# Edits to a minibinder against 6-carboxy-5,6,7,8-tetrahydropterin synthase

The target was 6-carboxy-5,6,7,8-tetrahydropterin synthase from Bacteroidota.

Target sequence: MYSHHKVRVTKEFSFEMAHALEGYDGKCRNIHGHSYHLSVTIIGTPINNLNNPKNGMVMDFGDLKGIVERVVIEPLDHSLVLFEESEFKKGIKNCSGQLVVFKPYNPTCENLIIDFARQIRFALPGGAQLHSLKLRETQTGYAEWHASDNGT

Starting binder sequence: MSELAKEVIKVVEKEKADPELAEALKKLIREGRFDAPKSLTAKFLFIFYANGLITAEEFEELLER

Predicted starting complex, target first:
Amino acid sequence: MYSHHKVRVTKEFSFEMAHALEGYDGKCRNIHGHSYHLSVTIIGTPINNLNNPKNGMVMDFGDLKGIVERVVIEPLDHSLVLFEESEFKKGIKNCSGQLVVFKPYNPTCENLIIDFARQIRFALPGGAQLHSLKLRETQTGYAEWHASDNGT
Amino acid sequence: MSELAKEVIKVVEKEKADPELAEALKKLIREGRFDAPKSLTAKFLFIFYANGLITAEEFEELLER
Repeated sequence: MYSHHKVRVTKEFSFEMAHALEGYDGKCRNIHGHSYHLSVTIIGTPINNLNNPKNGMVMDFGDLKGIVERVVIEPLDHSLVLFEESEFKKGIKNCSGQLVVFKPYNPTCENLIIDFARQIRFALPGGAQLHSLKLRETQTGYAEWHASDNGT
Repeated sequence: MSELAKEVIKVVEKEKADPELAEALKKLIREGRFDAPKSLTAKFLFIFYANGLITAEEFEELLER
């Protein structure tokens, strides 16, 4: 086995989420909901250690699933995500339940994927390296975040 | 216990909402300002219904918009 080879492994996730974009100047200033699709790609050399129960893996897909579900999916699935300084805050100001999530940024696809990259990188075990994320917001639109673009 | 009752219990134990959220979202839906897949809208409305914040009649009305 060539243990020096780098391999990318990807796990895909979906969740549904509504958001409103503060200061949006397009046709729609409404709350929008989407079925998001997130691809999470880890890069590394397969483990080469017969005493390791993960021998031959770059990363166990079950472990990756658990991390992404905890830091991305569970907090956001079936939620309304709003900028904490948005006009909607006035009408929903006392809501602290799981249904409304306030973010310190305008929750665009771009800002969401940046936030996801930060949270996933912090939660990954040592030796696992986040290569890239792809967050599809609509059938025709997605954002990508790549570690190589960001010095990480 | 009926399947509906089991689903209501699961939602109440997992997803909580308050009256202000329910009233704000009802207003947005009636005004055509909540643009989401019907599956997502139905889940919000079911959470409100399960928490006693909307009636079954309101659930049906709002989902059909």

All structures and binding effects described here were computed by a prediction model, not measured in a laboratory.

## Variant 1

Introduced into the starting design, A to V at position 17, F to V at 34, A to S at 36 and F to I at 44 produced a predicted loss in binding. Binder F34 had packed against target I31, and binder F44, in helix 3, against target S79, L80 and L99. Removing both rings may have cost hydrophobic contact, although no reliable pose was obtained to show it.

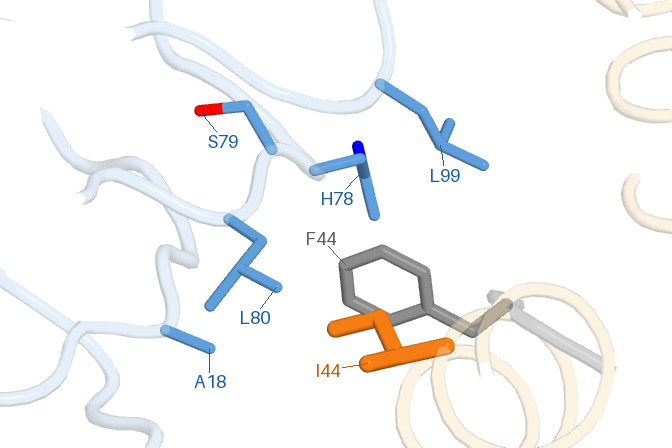
F to I at position 44, overlaid on the earlier pose near target S79, L80 and L99, with the old side chain gray, the new one orange and target residues blue. Here and below, any dashes link polar atoms that lie close in one sampled model; a bond that most other predictions lack is treated as absent in the text.

## Variant 2

The predicted effect of F to Y at position 34, A to P at 36, I to M at 47 and L to I at 62 was weaker binding. Binder F34, A36 and I47 had touched target I31, G33 and L99, respectively, while position 62 had no steady contact. The new complex could not be placed confidently, leaving the cause unclear.

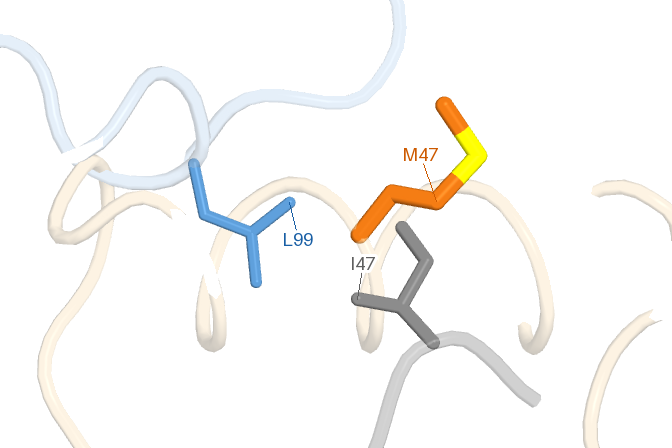
I to M at position 47, overlaid on the earlier pose beside target L99.

## Variant 3

With K to P at position 16, E to A at 20, R to F at 33 and D to E at 35, the complex was expected to be less stable. Binder loop residues R33 and D35 had formed backbone hydrogen bonds with target I31, and D35 another with target G33. Such bonds depend on loop shape, which the edits may have disturbed; the new pose was uncertain.

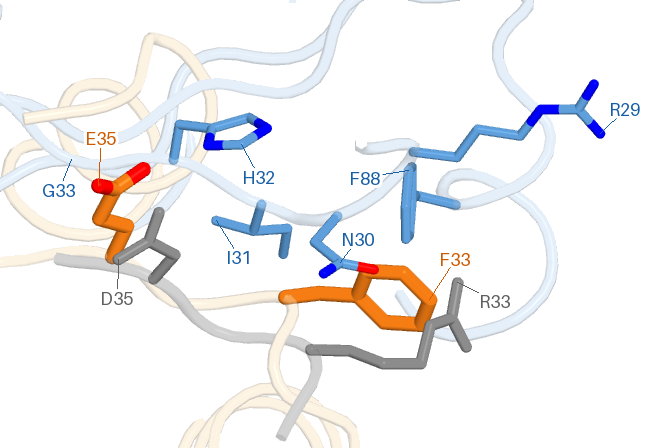
R to F at position 33 and D to E at 35, overlaid on the earlier pose near target N30, I31 and G33.

## Variant 4

According to the model, E to K at position 3 and A to P at 36 weakened the interface. Binder E3, in helix 1, had made no steady contact, and binder A36 had rested on target G33. With no dependable new pose, the contacts did not explain the loss.

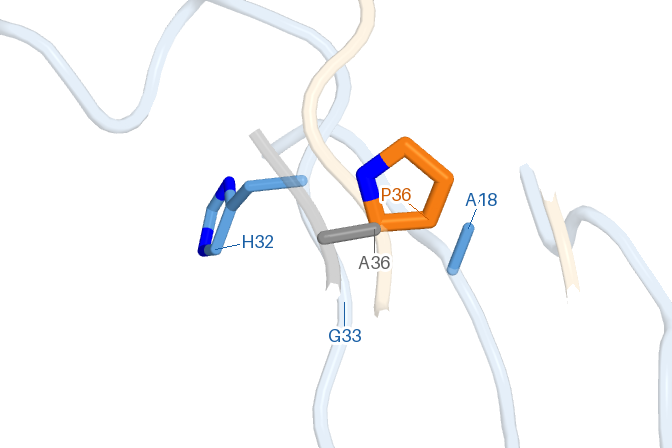
A to P at position 36, near target A18, H32 and G33.

## Variant 5

Introduced into the running best, L to D at position 25 and K to G at 43 lowered predicted binding, and the pose became uncertain. Binder L25 had grazed target I31, and binder K43 had packed against target H78. A charge beside a hydrophobic residue, or a flexible glycine within helix 3, could each have been costly.

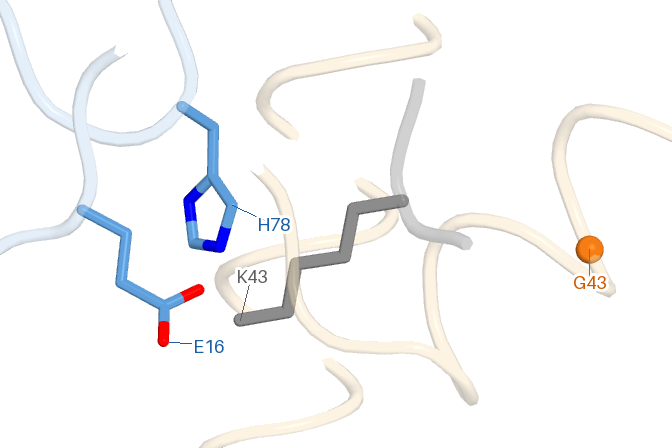
K to G at position 43, overlaid on the earlier pose near target E16 and H78.

## Variant 6

The expected effect of L to R at position 25, A to R at 36, L to F at 40 and K to F at 43 was weaker binding. Binder L40 had sat among target E16, M17, A18 and H78, with binder A36 against target G33. Larger side chains may have crowded this patch, though no trustworthy pose emerged.

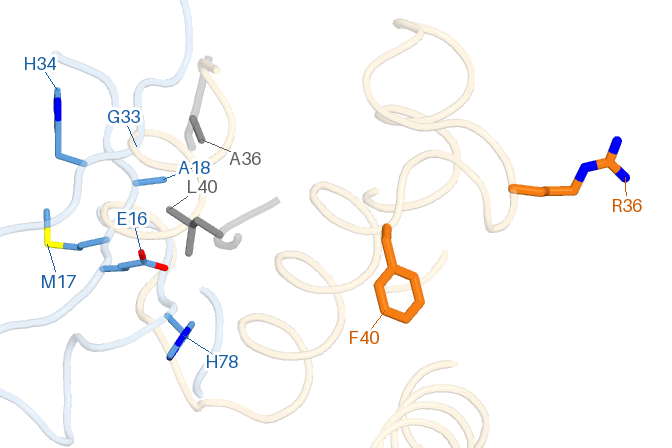
L to F at position 40 and A to R at 36, overlaid on the earlier pose near target E16, A18, G33 and H78.

## Variant 7

Once the binder acquired D to E at position 18 and E to A at 20, the predicted complex was less stable and its arrangement unresolved. Binder D18 had touched target C95, and binder E20 had brushed target G91, I92 and K93. Aspartate often caps the start of a helix, so replacing it just before helix 2 may have mattered.

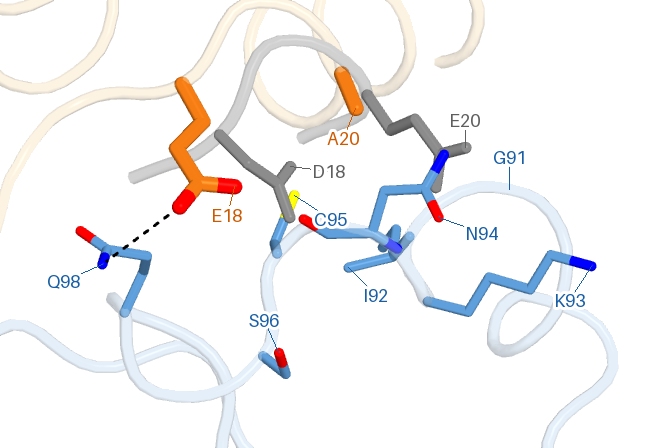
D to E at position 18 and E to A at 20, near target G91, K93 and C95.

## Variant 8

The model indicated that R to Q at position 33 and A to G at 36 weakened the interface. Binder R33 had lain against target N30, and binder A36 against target G33. Glycine may have loosened the loop that paired with target I31, but the pose was too uncertain to tell.

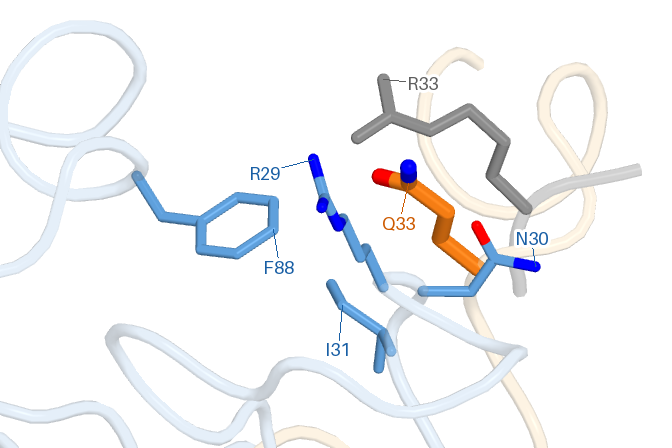
R to Q at position 33, overlaid on the earlier pose near target N30 and I31.

## Variant 9

Introduced together, P to E at position 19, A to P at 36, L to P at 40 and I to V at 47 reduced predicted binding and gave no reliable pose. Proline lacks a backbone amide hydrogen and may have distorted helix 3 where binder L40 had met target E16, M17, A18 and H78.

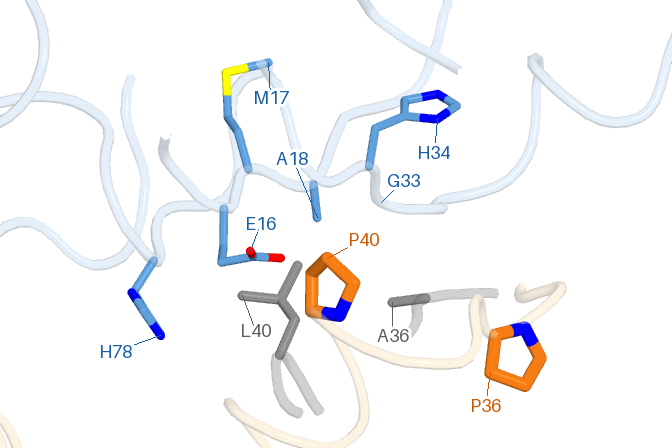
L to P at position 40 and A to P at 36, near target M17, A18, G33 and H78.

## Variant 10

The predicted effect of A to P at position 36 and L to I at 40 was stronger binding, and this variant became the running best. Binder P36 packed against target A18 instead of G33, while binder I40 kept all of the leucine's partners. Binder S39 and K43 gained hydrogen bonds to target H78, the latter to its backbone. Binder L28 moved from target I31 to F88, and binder D35 lost its bond to target G33.

Proline may have stiffened the loop while branched isoleucine adjusted the seating of helix 3. P36 had also appeared in variants 2, 4 and 9, so its value seemed to depend on the accompanying edits.

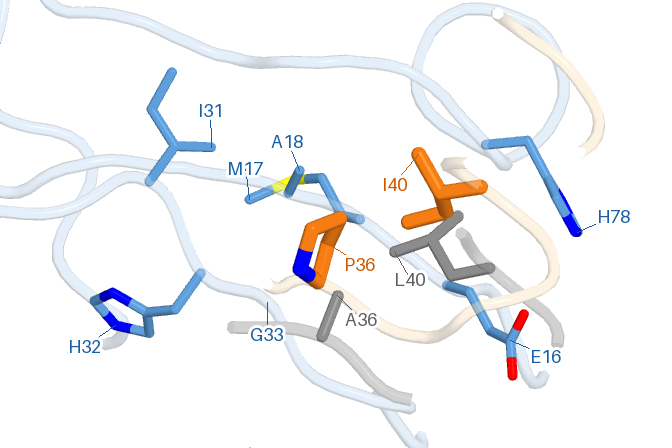
L to I at position 40 and A to P at 36, near target E16, M17, A18 and H78.

## Variant 11

With E to L at position 15 and E to M at 20, the complex was expected to be far less stable, and no firm pose was found. Binder E15 had only skimmed target Q98 and L99, and binder E20 target G91. These light contacts did not explain so large a loss.

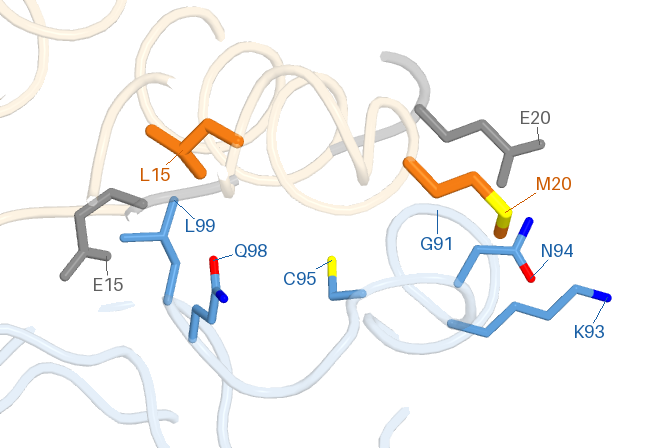
E to L at position 15 and E to M at 20, overlaid on the earlier pose near target G91, Q98 and L99.

## Variant 12

In the model, E to K at position 3, V to S at 11, L to F at 21 and I to V at 47 strengthened the interface, and all were carried forward. Binder F21, in helix 2, retained the leucine's contacts with target I92, C95, L99 and V100, and its ring may have filled this hydrophobic patch better. Binder V47 stayed on target L99, against which binder E15 now also packed. Positions 3 and 11 had no steady contact before or after. No edit could be credited alone.

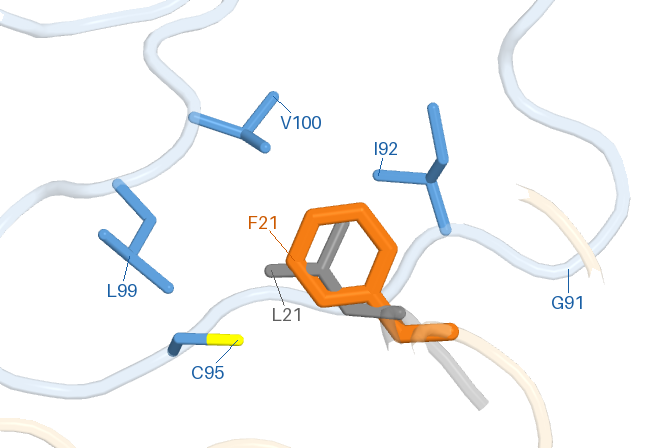
L to F at position 21, near target I92, C95, L99 and V100.

## Variant 13

Introduced into the running best, K to Q at position 14, E to S at 15, K to L at 43 and F to V at 44 produced a large predicted loss, without a dependable pose. Binder E15 had touched target G97 and L99, and binder K43 had hydrogen-bonded to the backbone of target H78. As in variant 1, a smaller residue may have failed to cover target S79, L80 and L99 as binder F44 had.

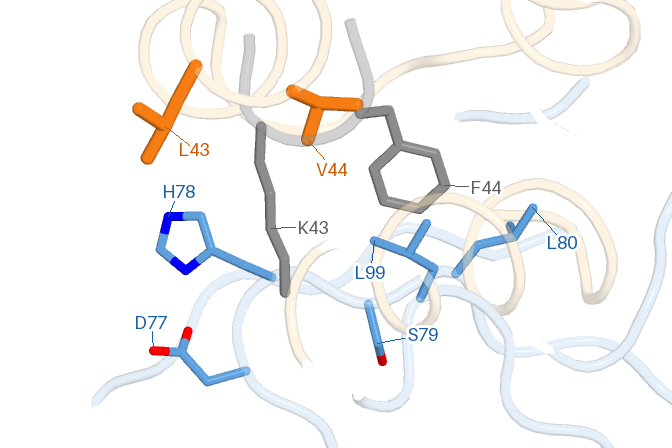
K to L at position 43 and F to V at 44, overlaid on the earlier pose near target H78, L80 and L99.

## Variant 14

The computed effect of A to P at position 17 and A to I at 24 was stronger binding, and both were kept. Binder P17 grazed target C95 in addition to L99, and binder K43 gained a hydrogen bond to the backbone of target Q98. Binder I24 packed against target G91, as alanine had. Glycine leaves its backbone exposed, so the larger side chain may have covered it better.

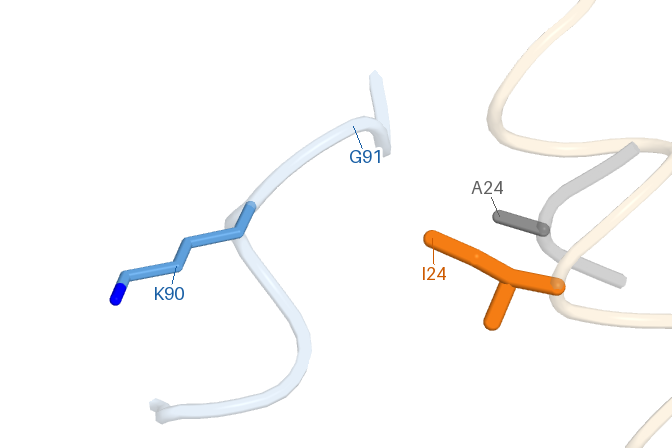
A to I at position 24, near target K90 and G91.

## Variant 15

Once the binder acquired R to V at position 33 and I to F at 40, the predicted complex was much less stable and could not be placed reliably. Valine could not reproduce the hydrogen bond from binder R33 to target N30. As in variant 6, a ring at 40 may have been too bulky for the space among target E16, M17, A18 and H78.

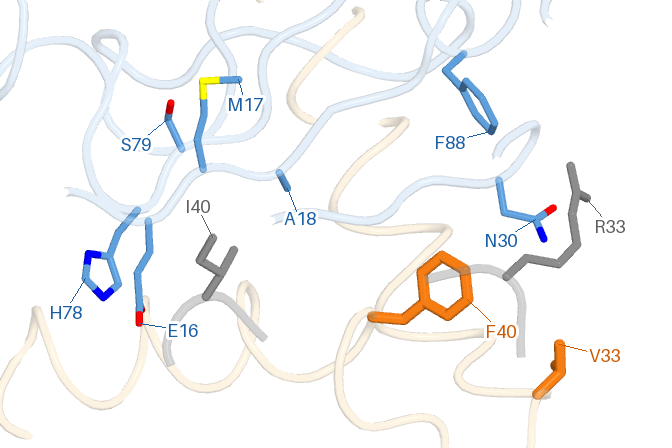
I to F at position 40 and R to V at 33, overlaid on the earlier pose near target M17, N30 and H78.

## Variant 16

The model indicated that F to L at position 21, R to K at 33, D to Y at 35 and K to R at 43 greatly weakened the interface. Binder L21 held target I92 but lost L99, V100 and a backbone bond to G91. Binder K33 only brushed target N30 and I31, losing the arginine's hydrogen bonds. Binder R43 bonded to the backbone of target D77 and H78 but gave up Q98 and L99. Binder Y35 kept its bond to target I31 and added packing on N30 and H32, apparently too little to compensate.

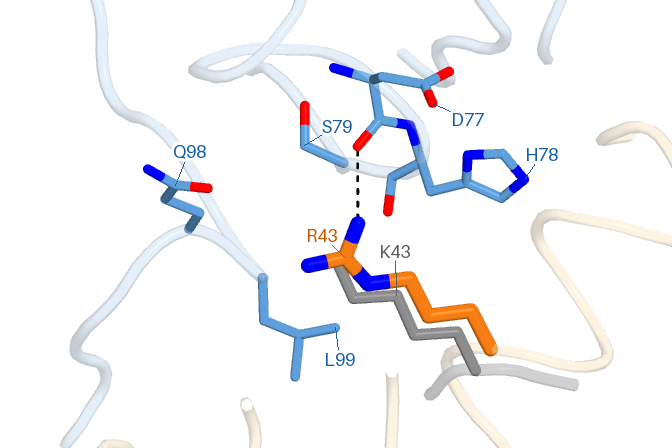
K to R at position 43, near target D77, H78, Q98 and L99.

## Variant 17

Introduced together, D to T at position 18, E to N at 20, P to N at 37 and K to N at 43 sharply lowered predicted binding and left the pose undetermined. Binder D18 and E20 had lain near target G91, and binder K43 had bridged target H78 and Q98. Binder P37 had packed against target E16, G33 and H34, and losing its rigid ring may have unsettled the loop.

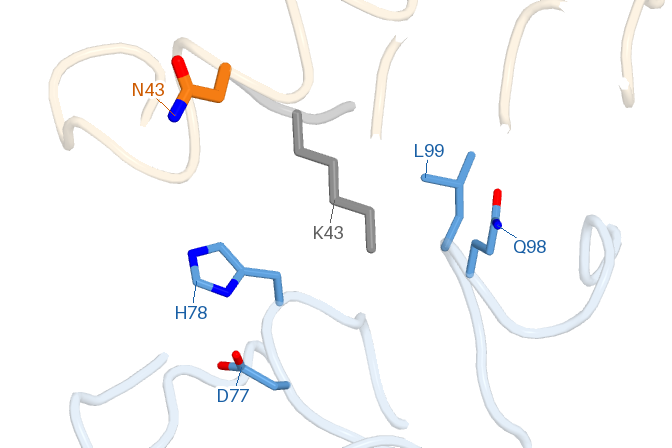
K to N at position 43, overlaid on the earlier pose near target H78, Q98 and L99.

## Variant 18

The expected effect of E to K at position 7, I to V at 40, K to A at 43 and N to Q at 51 was stronger binding, and this variant became the running best. Binder K7, where glutamate had made no steady contact, packed against target H78 and hydrogen-bonded to the backbone of target D77 and Q98. Binder A43 kept only its packing on H78, so shortening it may have let K7 take over the bonding role.

Helix 1 engaged further: binder K3 reached target D77 and the backbone of S14, and binder L4 met target H78. Binder V40 lost target A18, binder P37 and S39 lost target E16, and position 51 still made no steady contact. The edits were not tested separately.

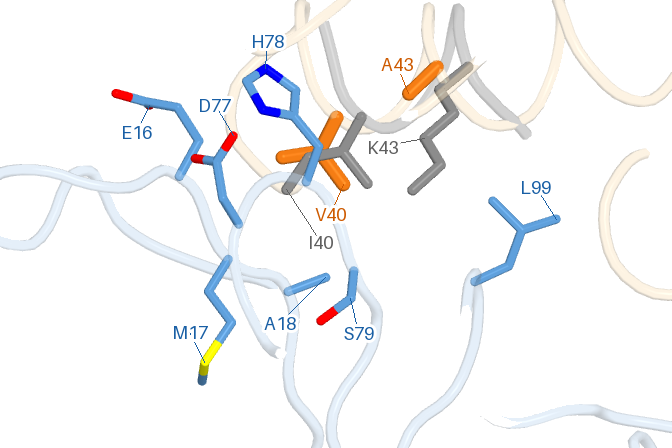
I to V at position 40 and K to A at 43, near target E16, M17 and H78.

## Variant 19

With K to R at position 7, R to E at 33, F to L at 34 and F to E at 44, the complex was expected to be far less stable, and no credible pose emerged. The edits altered binder residues that had contacted target D77 and Q98 (K7), R29 and N30 (R33), and I31 (F34). Replacing binder F44 with a charge beside target L80 and L99 was plausibly especially costly.

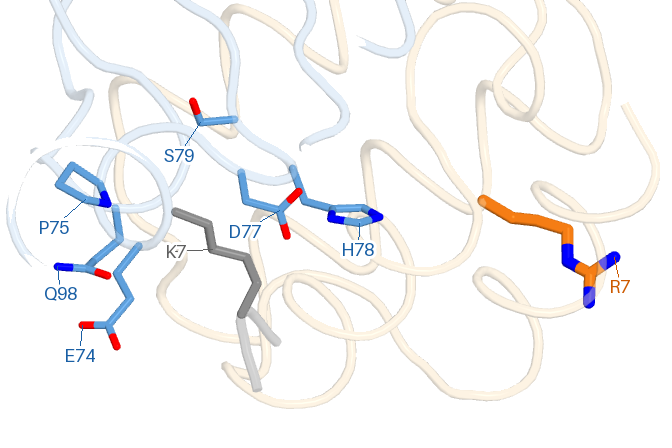
K to R at position 7, overlaid on the earlier pose near target D77, H78 and Q98.

## Final design and target preferences

Variant 18 was the best overall, combining the edits of variants 10, 12, 14 and 18. Its interface was confidently modelled, and its predicted binding was far better than that of the starting design.

Final binder sequence: MSKLAKKVIKSVEKEKPDPEFAEILKKLIREGRFDPPKSVTAAFLFVFYAQGLITAEEFEELLER

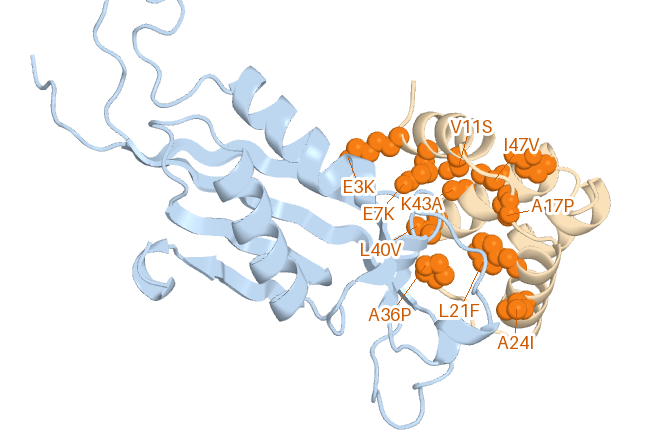
The whole final complex, with the target pale blue, the binder pale orange and side chains differing from the start as orange spheres.

The predictions favored hydrophobic cover of target L80, I92, L99 and V100, supplied by phenylalanines at binder positions 21 and 44 and valine at 47, with isoleucine at 24 over target G91. Around target E16, M17 and H78, they favored a compact, branched residue at 40 and alanine at 43, the latter accompanied by lysine at 7 to bond with the backbone of target D77 and Q98. Binder K3, E15 and S39 added hydrogen bonds. Along target R29 to H34, they favored retaining binder R33, F34, D35 and P37, with backbone pairing to target I31, and placing proline at 36 against target A18.

The predictions disfavored variants with phenylalanine or proline at 40, smaller or charged residues at 44, or replacements of binder R33 or F34. Every variant carried several edits, so these preferences remained inferences from combinations.